# Fitting a minibinder to a helical surface of NrdR

A protein surface that mixes oily and charged side chains poses a double problem: a partner must cover the nonpolar atoms without stranding a charge away from water. The transcriptional repressor NrdR from Tissierellia presents such a surface, here to a 94-residue minibinder.

Target sequence: MKCPNCGAETTRVLDSRNSNDKTYVKRRRVCETCNYKFTTYEKMPEFVIFVLKKDGSKQIFSRNKVFAGIKKCCEKRNIQDKEIEDVIDNIEKDIRQNYKNEIKSTQIGELVLKYLKSLDEVSYVRFAAVYKDFRDIKSFMEYLQKEF

Starting binder: GRRVRFFLGVKPKGGNSFRLSFRIVDDDTGEELFSYSVDFKNKSREDVEEIMKIVVDEAESIQFYQSDSDLERYDDRDDIGYEFLFLLSDDDDD

Structure prediction before any mutation:
């Protein structure tokens, strides 16, 4: 498997774990050339989630992309990577139960807001500020008043 | 163009609650254009102050030109008024 940072073809598995619901295998990997650490997820085809783009095309749901977005909003908070992974597991479960493994990209952000609010409300506000793209501050304050 | 001032503050409300207040005032007329408050329960003062900082960051990144075509963008922080209330010990909810 190629390193996503440097392109070297030699990587080593540091750890492998089944997800709690056994729908994927999480592997922690390290590049032996540049020491970059990264995570891969291996799924059977029936557990793959597709993201519907505005142009009608489909893209495979990326846990790493969602993790990075949530992690950035949690940088100054005492929130462990495992807690972020649990949020993403809940999002995937919600998608499988309510969307038949296909979801619009705009709906993913709403699910992140839903589960992040339960985890840490400060991180939730930070994500909402970025994700909702409020046009004026009044709209942002109205949103906060409704949510709290 | 029209100039506005922002006033934000965090005040204890009792019972591990804090109120974040937000006001927008027309700098030329002194008229209060918008006044809003959000009560946060079961949060530390530090958490509510971090939320206030997020609101300040959003206010600075959001240009008022979108709400009125005649409004000028503020380019100088001296034209944007911030008012922050320190958390004081007086709790009137008792």
């Amino acid at each position: 498997m190629k390193c996503p940072n440097c392109g070297a073809e030699t990587t080593r598995v540091l750890d492998s774990r089944n997800s709690n619901d056994k729908t994927y295998v999480k592997r922690r990997r390290v590049c032996e050339t540049c020491n970059y650490k990264f995570t891969t997820y291996e799924k059977m085809p029936e557990f793959v989630i597709f993201v519907l783009k505005k142009d009608g095309s489909k893209q495979i749901f990326s846990r790493n992309k969602v993790f990075a977005g949530i992690k950035k909003c949690c940088e100054k908070r005492n929130i462990q990577d495992k807690e972020i992974e649990d949020v993403i597991d809940n999002i995937e479960k919600d998608i499988r139960q309510n969307y038949k493994n296909e979801i619009k990209s705009t709906q993913i952000g709403e699910l992140v807001l839903k589960y992040l609010k339960s985890l840490d409300e400060v991180s939730y506000v930070r994500f909402a500020a970025v994700y909702k793209d409020f046009r004026d501050i009044k709209s942002f304050m109205e949103y906060l008043q409704k949510e709290f | 163009g029209r100039r506005v001032r922002f006033f934000l503050g965090v005040k204890p409300k009792g019972g591990n609650s804090f109120r974040l207040s937000f006001r927008i005032v027309d700098d030329d007329t002194g008229e209060e254009l918008f006044s809003y408050s959000v009560d946060f329960k079961n949060k530390s003062r530090e958490d509510v102050e971090e939320i206030m900082k997020i609101v300040v960051d959003e206010a600075e990144s959001i240009q008022f030109y979108q709400s009125d075509s005649d409004l000028e963008r503020y380019d100088d922080r001296d034209d944007i008024g911030y008012e922050f209330l320190f958390l004081l010990s007086d709790d009137d909810d008792d």

The binder meets the target mainly through its first helix and third strand. Each variant alters the working design, the best binder so far, and is compared with it. All structures and shifts in binding are computed, and none is measured.

## The helix and the neighboring strands

The first variant, p.Ala59Glu with p.Phe64Thr, is a much poorer predicted binder. Both original helix residues touch the target's Ile137, and the variant has no reliable docked position. A charge beside that nonpolar side chain and the loss of an aromatic cover could each be costly.

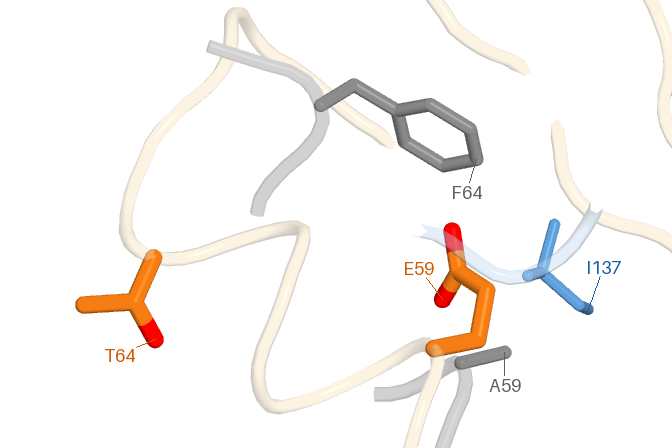
The changes p.Ala59Glu and p.Phe64Thr near Ile137, with old side chains gray, new ones orange and target residues blue. The close-ups each come from a single predicted structure, whose polar contacts are dashed; the discussion ignores those that don't recur across predictions.

Combining p.Val38Phe with p.Ile51Lys is predicted to be harmful. The binder sits differently: strand position 38 trades the target's Leu144, Gln145 and Phe148 for Met141, while helix position 51 loses Val122 and Val125. Lysine is probably a poor substitute against those valines.

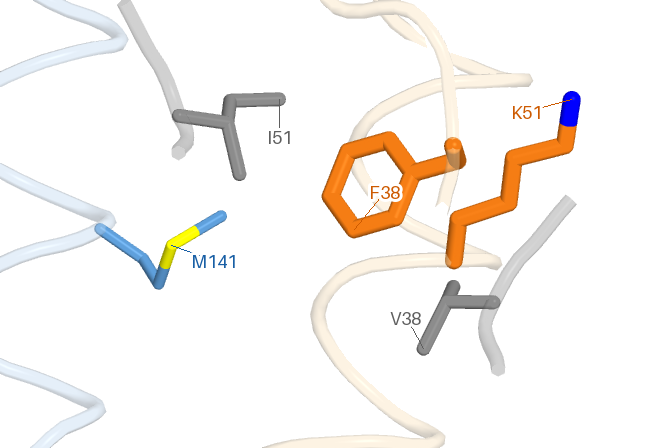
The changes p.Val38Phe and p.Ile51Lys with target Met141, the old binder superimposed on the new pose.

With p.Phe22Leu and p.Ile54Phe, the binder is predicted to bind far more weakly. Phe22, on the second strand, originally meets the target's Ile137 and Met141; Ile54, on the helix, meets Val125, Arg126 and Phe140. No dependable complex emerges, perhaps because a rigid ring crowds position 54.

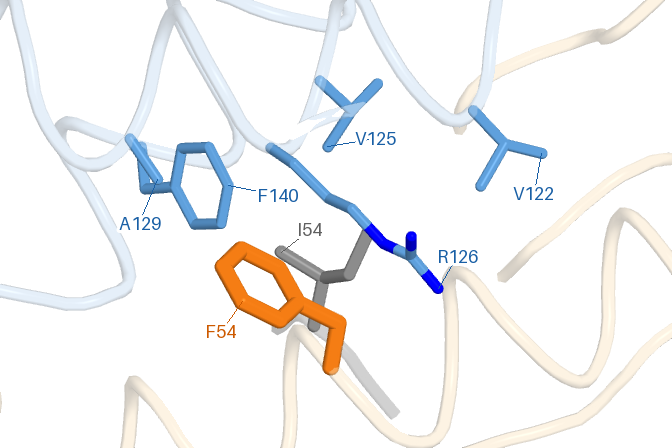
The change p.Ile54Phe beside target Val122, Val125, Arg126, Ala129 and Phe140.

Pairing p.Phe22Leu with p.Ile62Leu gives a better predicted binder. Leu22 keeps the target's Met141 but leaves Ile137. At the helix end, Leu62 adds the target's Arg135 to Phe134 and Asp136, possibly because its branching suits that loop. Binder Glu50 loses its contact with Val122. Both changes enter the working design, and the presence of Leu22 points to Phe54 as the likelier cause of the previous setback.

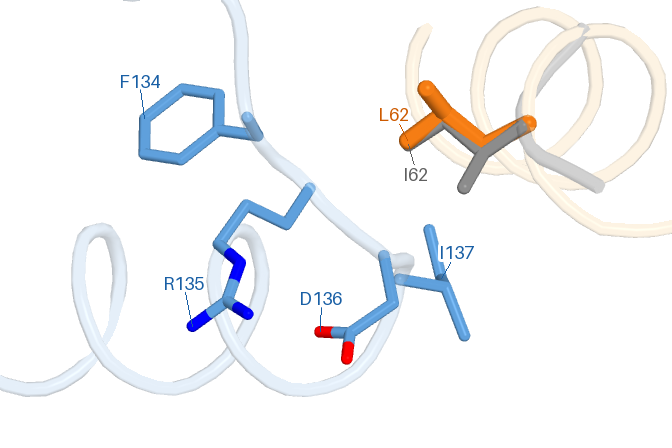
The change p.Ile62Leu beside target Phe134, Arg135, Asp136 and Ile137.

The variant carrying p.Val38Trp and p.Glu58Thr is predicted to bind much more weakly. Trp38 adds the target's Met141 to Leu144 and Gln145, but binder Ser37 loses its backbone hydrogen bond to Gln145. On the helix, Thr58 keeps Phe140 and gives up Ile137. The bulky indole may push the strand out of place.

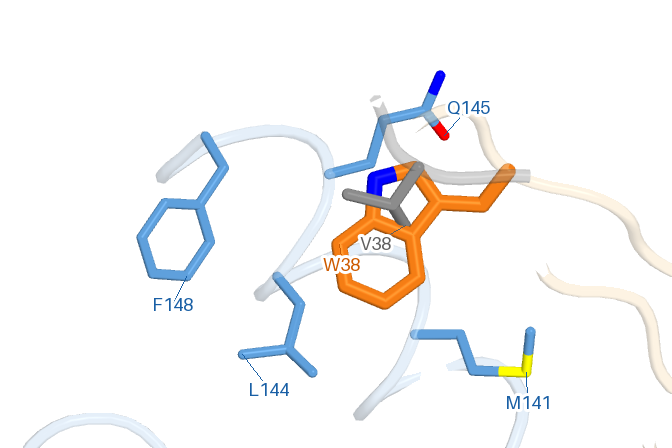
The change p.Val38Trp with target Met141, Leu144, Gln145 and Phe148.

Together, p.Tyr36Ser and p.Asp92Phe are predicted to be helpful. Strand residue Tyr36 lies against the target's Met141, Glu142 and Gln145; serine drops Glu142, keeps Met141 and hydrogen-bonds to Gln145. That bond is a plausible source of the gain, although position 92, in the tail and without lasting target contact either way, may contribute indirectly. Both changes are carried forward.

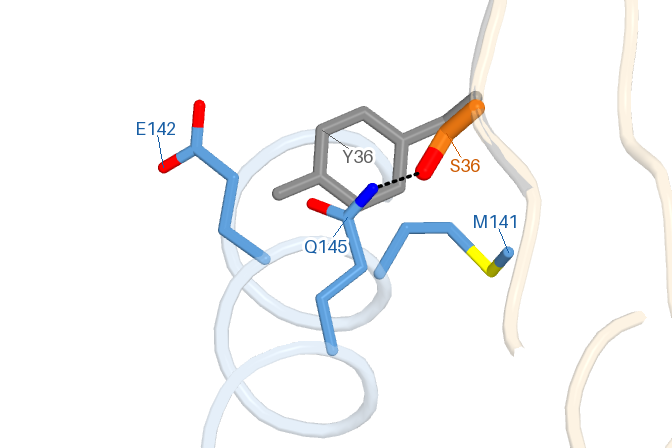
The change p.Tyr36Ser beside target Met141, Glu142 and Gln145.

## The charged rim and the helix face

Introducing p.Lys43Asn and p.Leu62Phe leaves predicted binding about the same. Loop position 43 exchanges a salt bridge to the target's Glu121 for a hydrogen bond. Phe62 spreads beyond Asp136 to Phe134, Arg135 and Ile137. Elsewhere, binder Glu50 pairs with Arg126 and Glu58 leaves Ile137. Gains and losses may cancel, and neither change is kept.

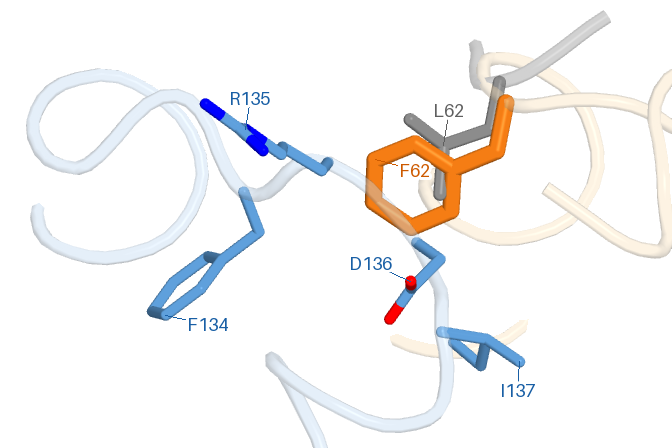
The change p.Leu62Phe with target Phe134, Arg135, Asp136 and Ile137.

A far poorer predicted binder results from p.Glu50Tyr with p.Ala59Leu. These helix positions previously touch the target's Val122 and Ile137, respectively, and the variant cannot be placed with confidence. Leucine may be too large for alanine's space, while tyrosine removes a charge near the target's arginines.

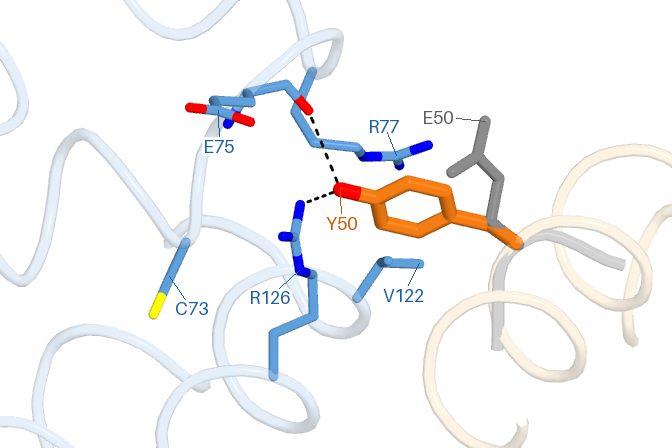
The change p.Glu50Tyr near target Arg77, Val122 and Arg126.

The pair p.Leu33Glu and p.Asp93Gln is predicted to be harmless but no help. Neither original residue holds the target. Glu33, on the third strand, only grazes the target's Lys138, and Gln93 in the tail stays free. Binder Ile24 reaches Lys138 and Glu50 pairs with Arg126, without net benefit.

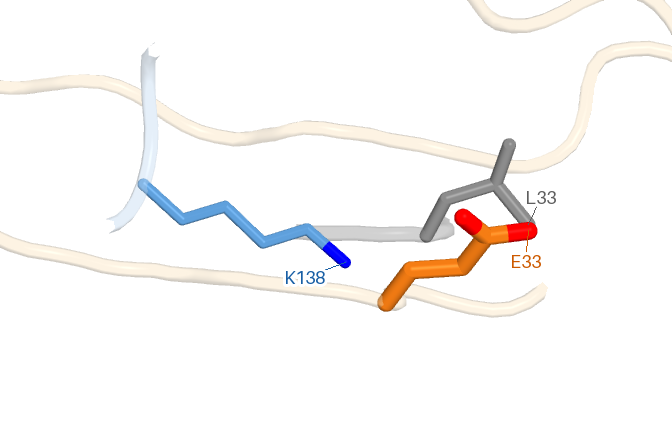
The change p.Leu33Glu near target Lys138.

Making p.Lys43His alongside p.Val55Ser is predicted to be very harmful. In the working design, Lys43 pairs with the target's Glu121, and helix residue Val55 nestles against Ile137, Phe140 and Met141. The variant yields no trustworthy arrangement. A small hydroxyl side chain probably fills that oily hollow poorly.

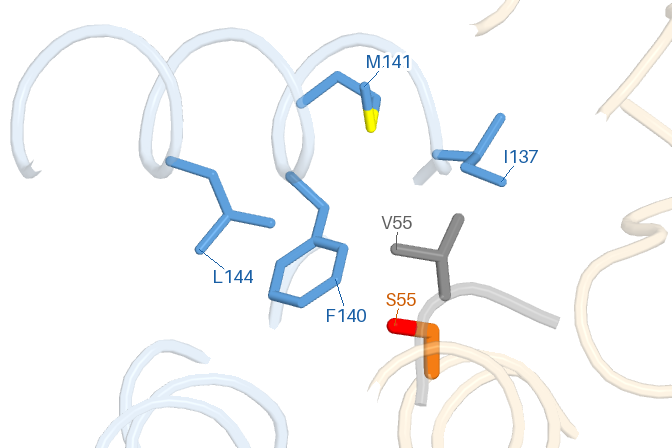
The change p.Val55Ser among target Ile137, Phe140, Met141 and Leu144.

The combination of p.Lys43Asp and p.Val55Thr is also predicted to bind far more weakly. Asp43 loses the target's Glu121, which it would tend to repel, and Thr55 retains only Phe140. The binder shifts, breaking the hydrogen bonds from its Ser36 and Ser37 to Gln145 and separating its Ile54 from Phe140. Threonine has nearly valine's shape, so polarity may matter here, though the charge reversal confounds the comparison.

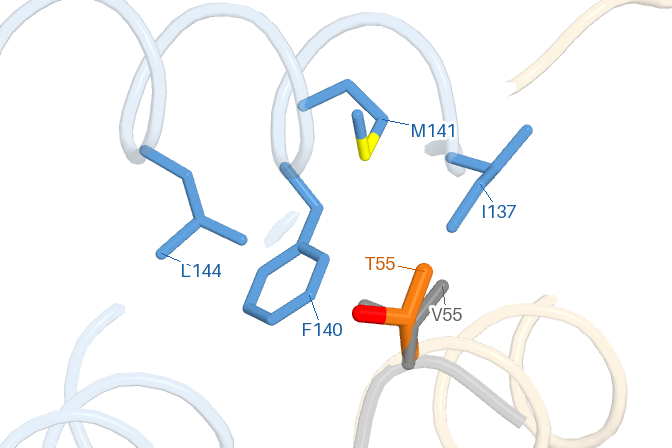
The change p.Val55Thr among target Ile137, Phe140, Met141 and Leu144.

Predicted binding hardly moves with p.Phe6Tyr and p.Glu58Asp. On the first strand, Tyr6 gains the target's Ile137, while the shorter Asp58 keeps Phe140 but loses Ala129 and Ile137. Binder Leu20, Leu22 and Glu50 pick up contacts as Phe34 and Ser36 shed them, suggesting an even trade.

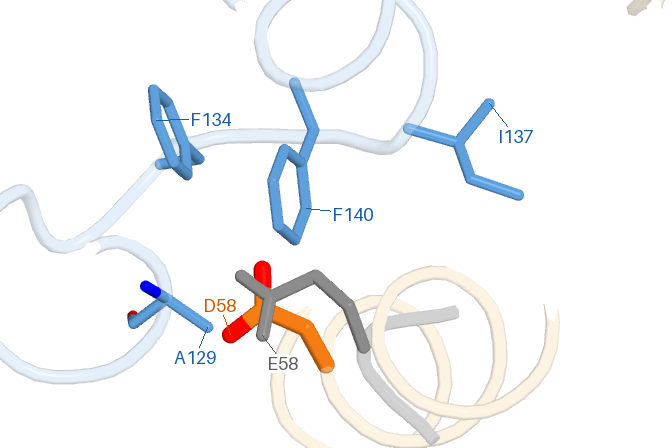
The change p.Glu58Asp with target Ala129, Phe134, Ile137 and Phe140.

The changes p.Ser36Ala and p.Asp47Glu are predicted to be neutral together. Ala36 keeps the target's Met141 without the hydrogen bond to Gln145, so that bond appears dispensable and small size may matter more. On the helix, Glu47 preserves the Arg77 salt bridge and Val122 contact but approaches the target's like-charged Asp120. Binder Glu50 also comes to touch Arg77.

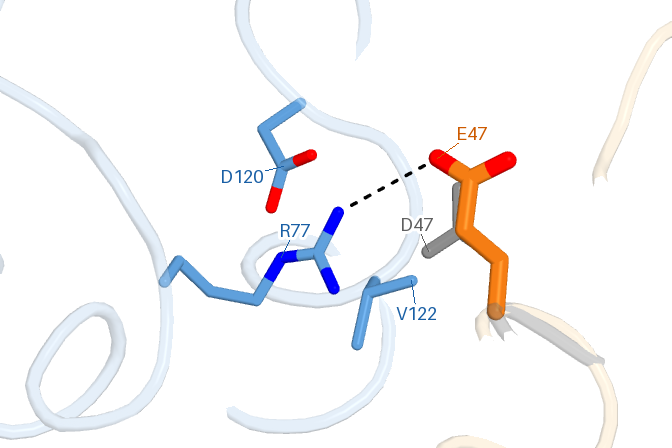
The change p.Asp47Glu near target Arg77, Asp120 and Val122.

With p.Glu50Leu and p.Phe92Trp, the design is a poorer predicted binder. Position 50 still touches the target's Val122, and position 92 still has no stable partner. The contacts do not explain the decline, although leucine cannot offer the nearby arginines a negative charge.

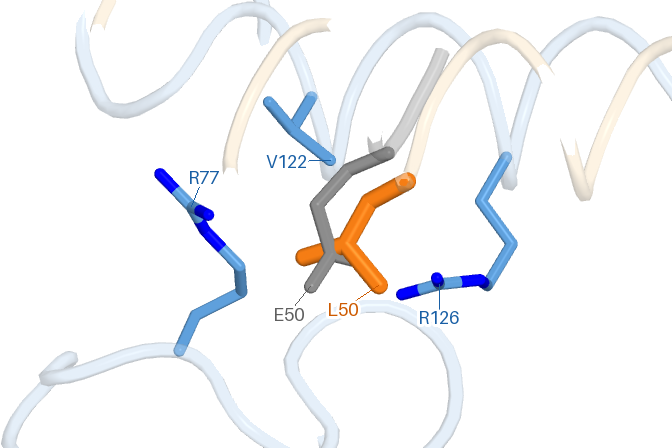
The change p.Glu50Leu near target Arg77, Val122 and Arg126.

## The strand edge, the hydrophobic patch and the periphery

The variant with p.Ser37Tyr and p.Ala59Ser is predicted to bind more weakly. Strand position 37 keeps its backbone hydrogen bond to the target's Gln145, Ser59 still touches Ile137, and binder Leu22 reaches Ile137 too. No lost contact accounts for the result; a hydroxyl against isoleucine may be unfavorable.

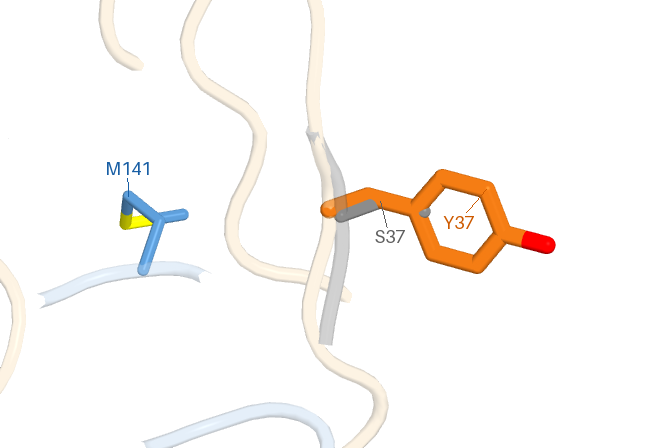
The change p.Ser37Tyr near target Met141.

Joining p.Phe34Tyr to p.Glu58Leu produces a design predicted to bind more tightly. Strand residue Tyr34 keeps the target's Lys138 but leaves Met141. Leu58 keeps Ile137 and Phe140 but leaves Ala129. The gain may lie in the kind of contact: leucine covers this nonpolar patch without the cost of taking a carboxylate out of water. Both changes join the working design, their separate effects unknown.

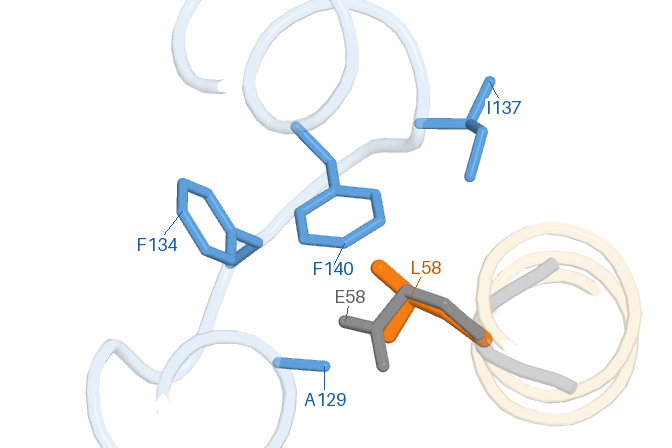
The change p.Glu58Leu with target Ala129, Phe134, Ile137 and Phe140.

Adding p.Leu85Glu and p.Asp91Ser is predicted to make little difference. These positions, on the fourth strand and in the tail, have no persistent target contact before or after, which probably explains the indifference.

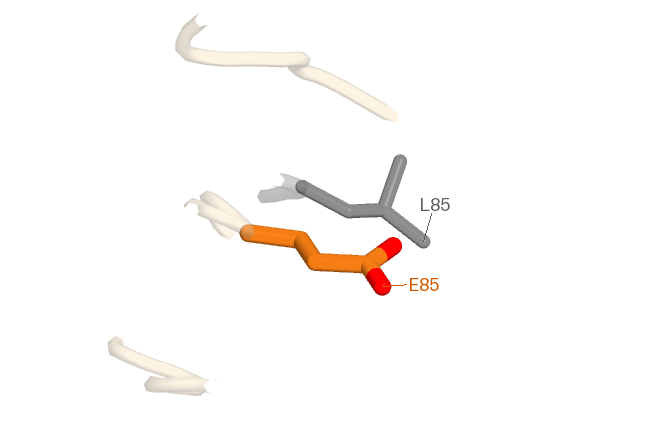
The change p.Leu85Glu, with the old binder superimposed on the new pose and no target residue close enough to draw.

The pair p.Ile54Val and p.Gln66Val is predicted to be harmless, though no improvement. Val54 preserves isoleucine's contacts with the target's Val125, Arg126 and Phe140, so a slightly smaller branched side chain seems sufficient. Loop position 66 stays off the target, while binder Lys43 gains contact with Phe148. Neither change is retained.

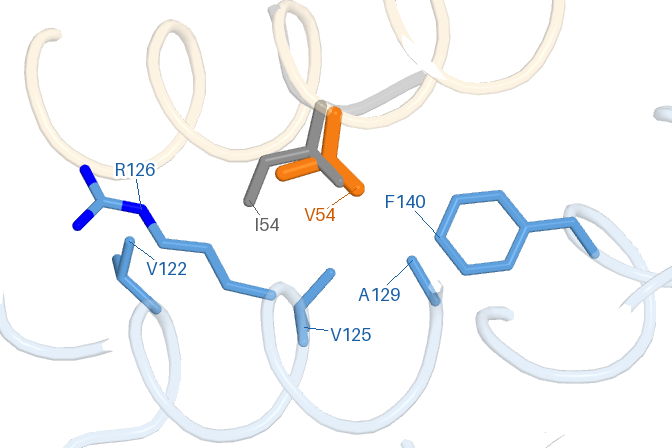
The change p.Ile54Val beside target Val122, Val125, Arg126, Ala129 and Phe140.

## What the NrdR surface asks of a binder

The best design carries p.Phe22Leu, p.Phe34Tyr, p.Tyr36Ser, p.Glu58Leu, p.Ile62Leu and p.Asp92Phe. It is a far better predicted binder than the start, with a confidently modelled interface.

Final binder: GRRVRFFLGVKPKGGNSFRLSLRIVDDDTGEELYSSSVDFKNKSREDVEEIMKIVVDLAESLQFYQSDSDLERYDDRDDIGYEFLFLLSDDFDD

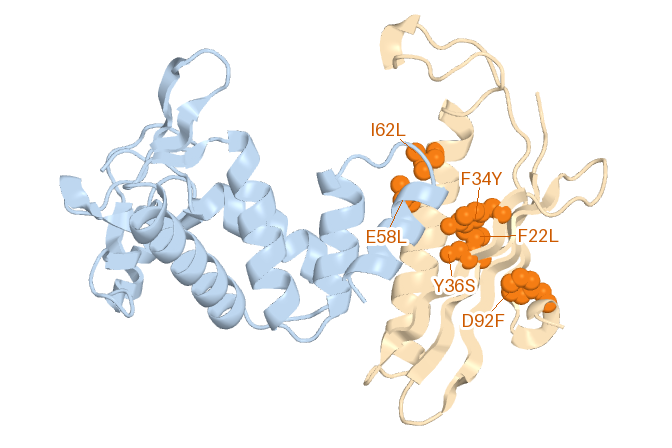
The final complex, with the target pale blue, the binder pale orange and side chains that differ from the start as orange spheres.

Because changes come in pairs, individual preferences remain inferences. The predictions favor an aliphatic helix face: binder Ile51 against the target's Val122 and Val125, isoleucine or valine at 54, Val55 and Leu58 against Ile137 and Phe140, and a small Ala59 beside Ile137. Leucine suits position 62 at the target's loop, where phenylalanine also appears tolerated.

On the binder's sheet, they favor Leu22 over the target's Ile137 and Met141, an aromatic residue at 34 against Lys138, a small one at 36, and a compact Val38 beside Leu144. The backbone of binder residue 37 hydrogen-bonds to Gln145, and Phe40 covers the target's Phe148. At the rim, they favor acids at binder positions 47 and 50, facing the target's Arg77 and Arg126, and lysine or asparagine at 43, facing Glu121.

The predictions argue against large rings at binder positions 38 and 54, polar or charged side chains at 51, 55 and 59, extra bulk at 59, an acid at 43, and removal of the acid at 50.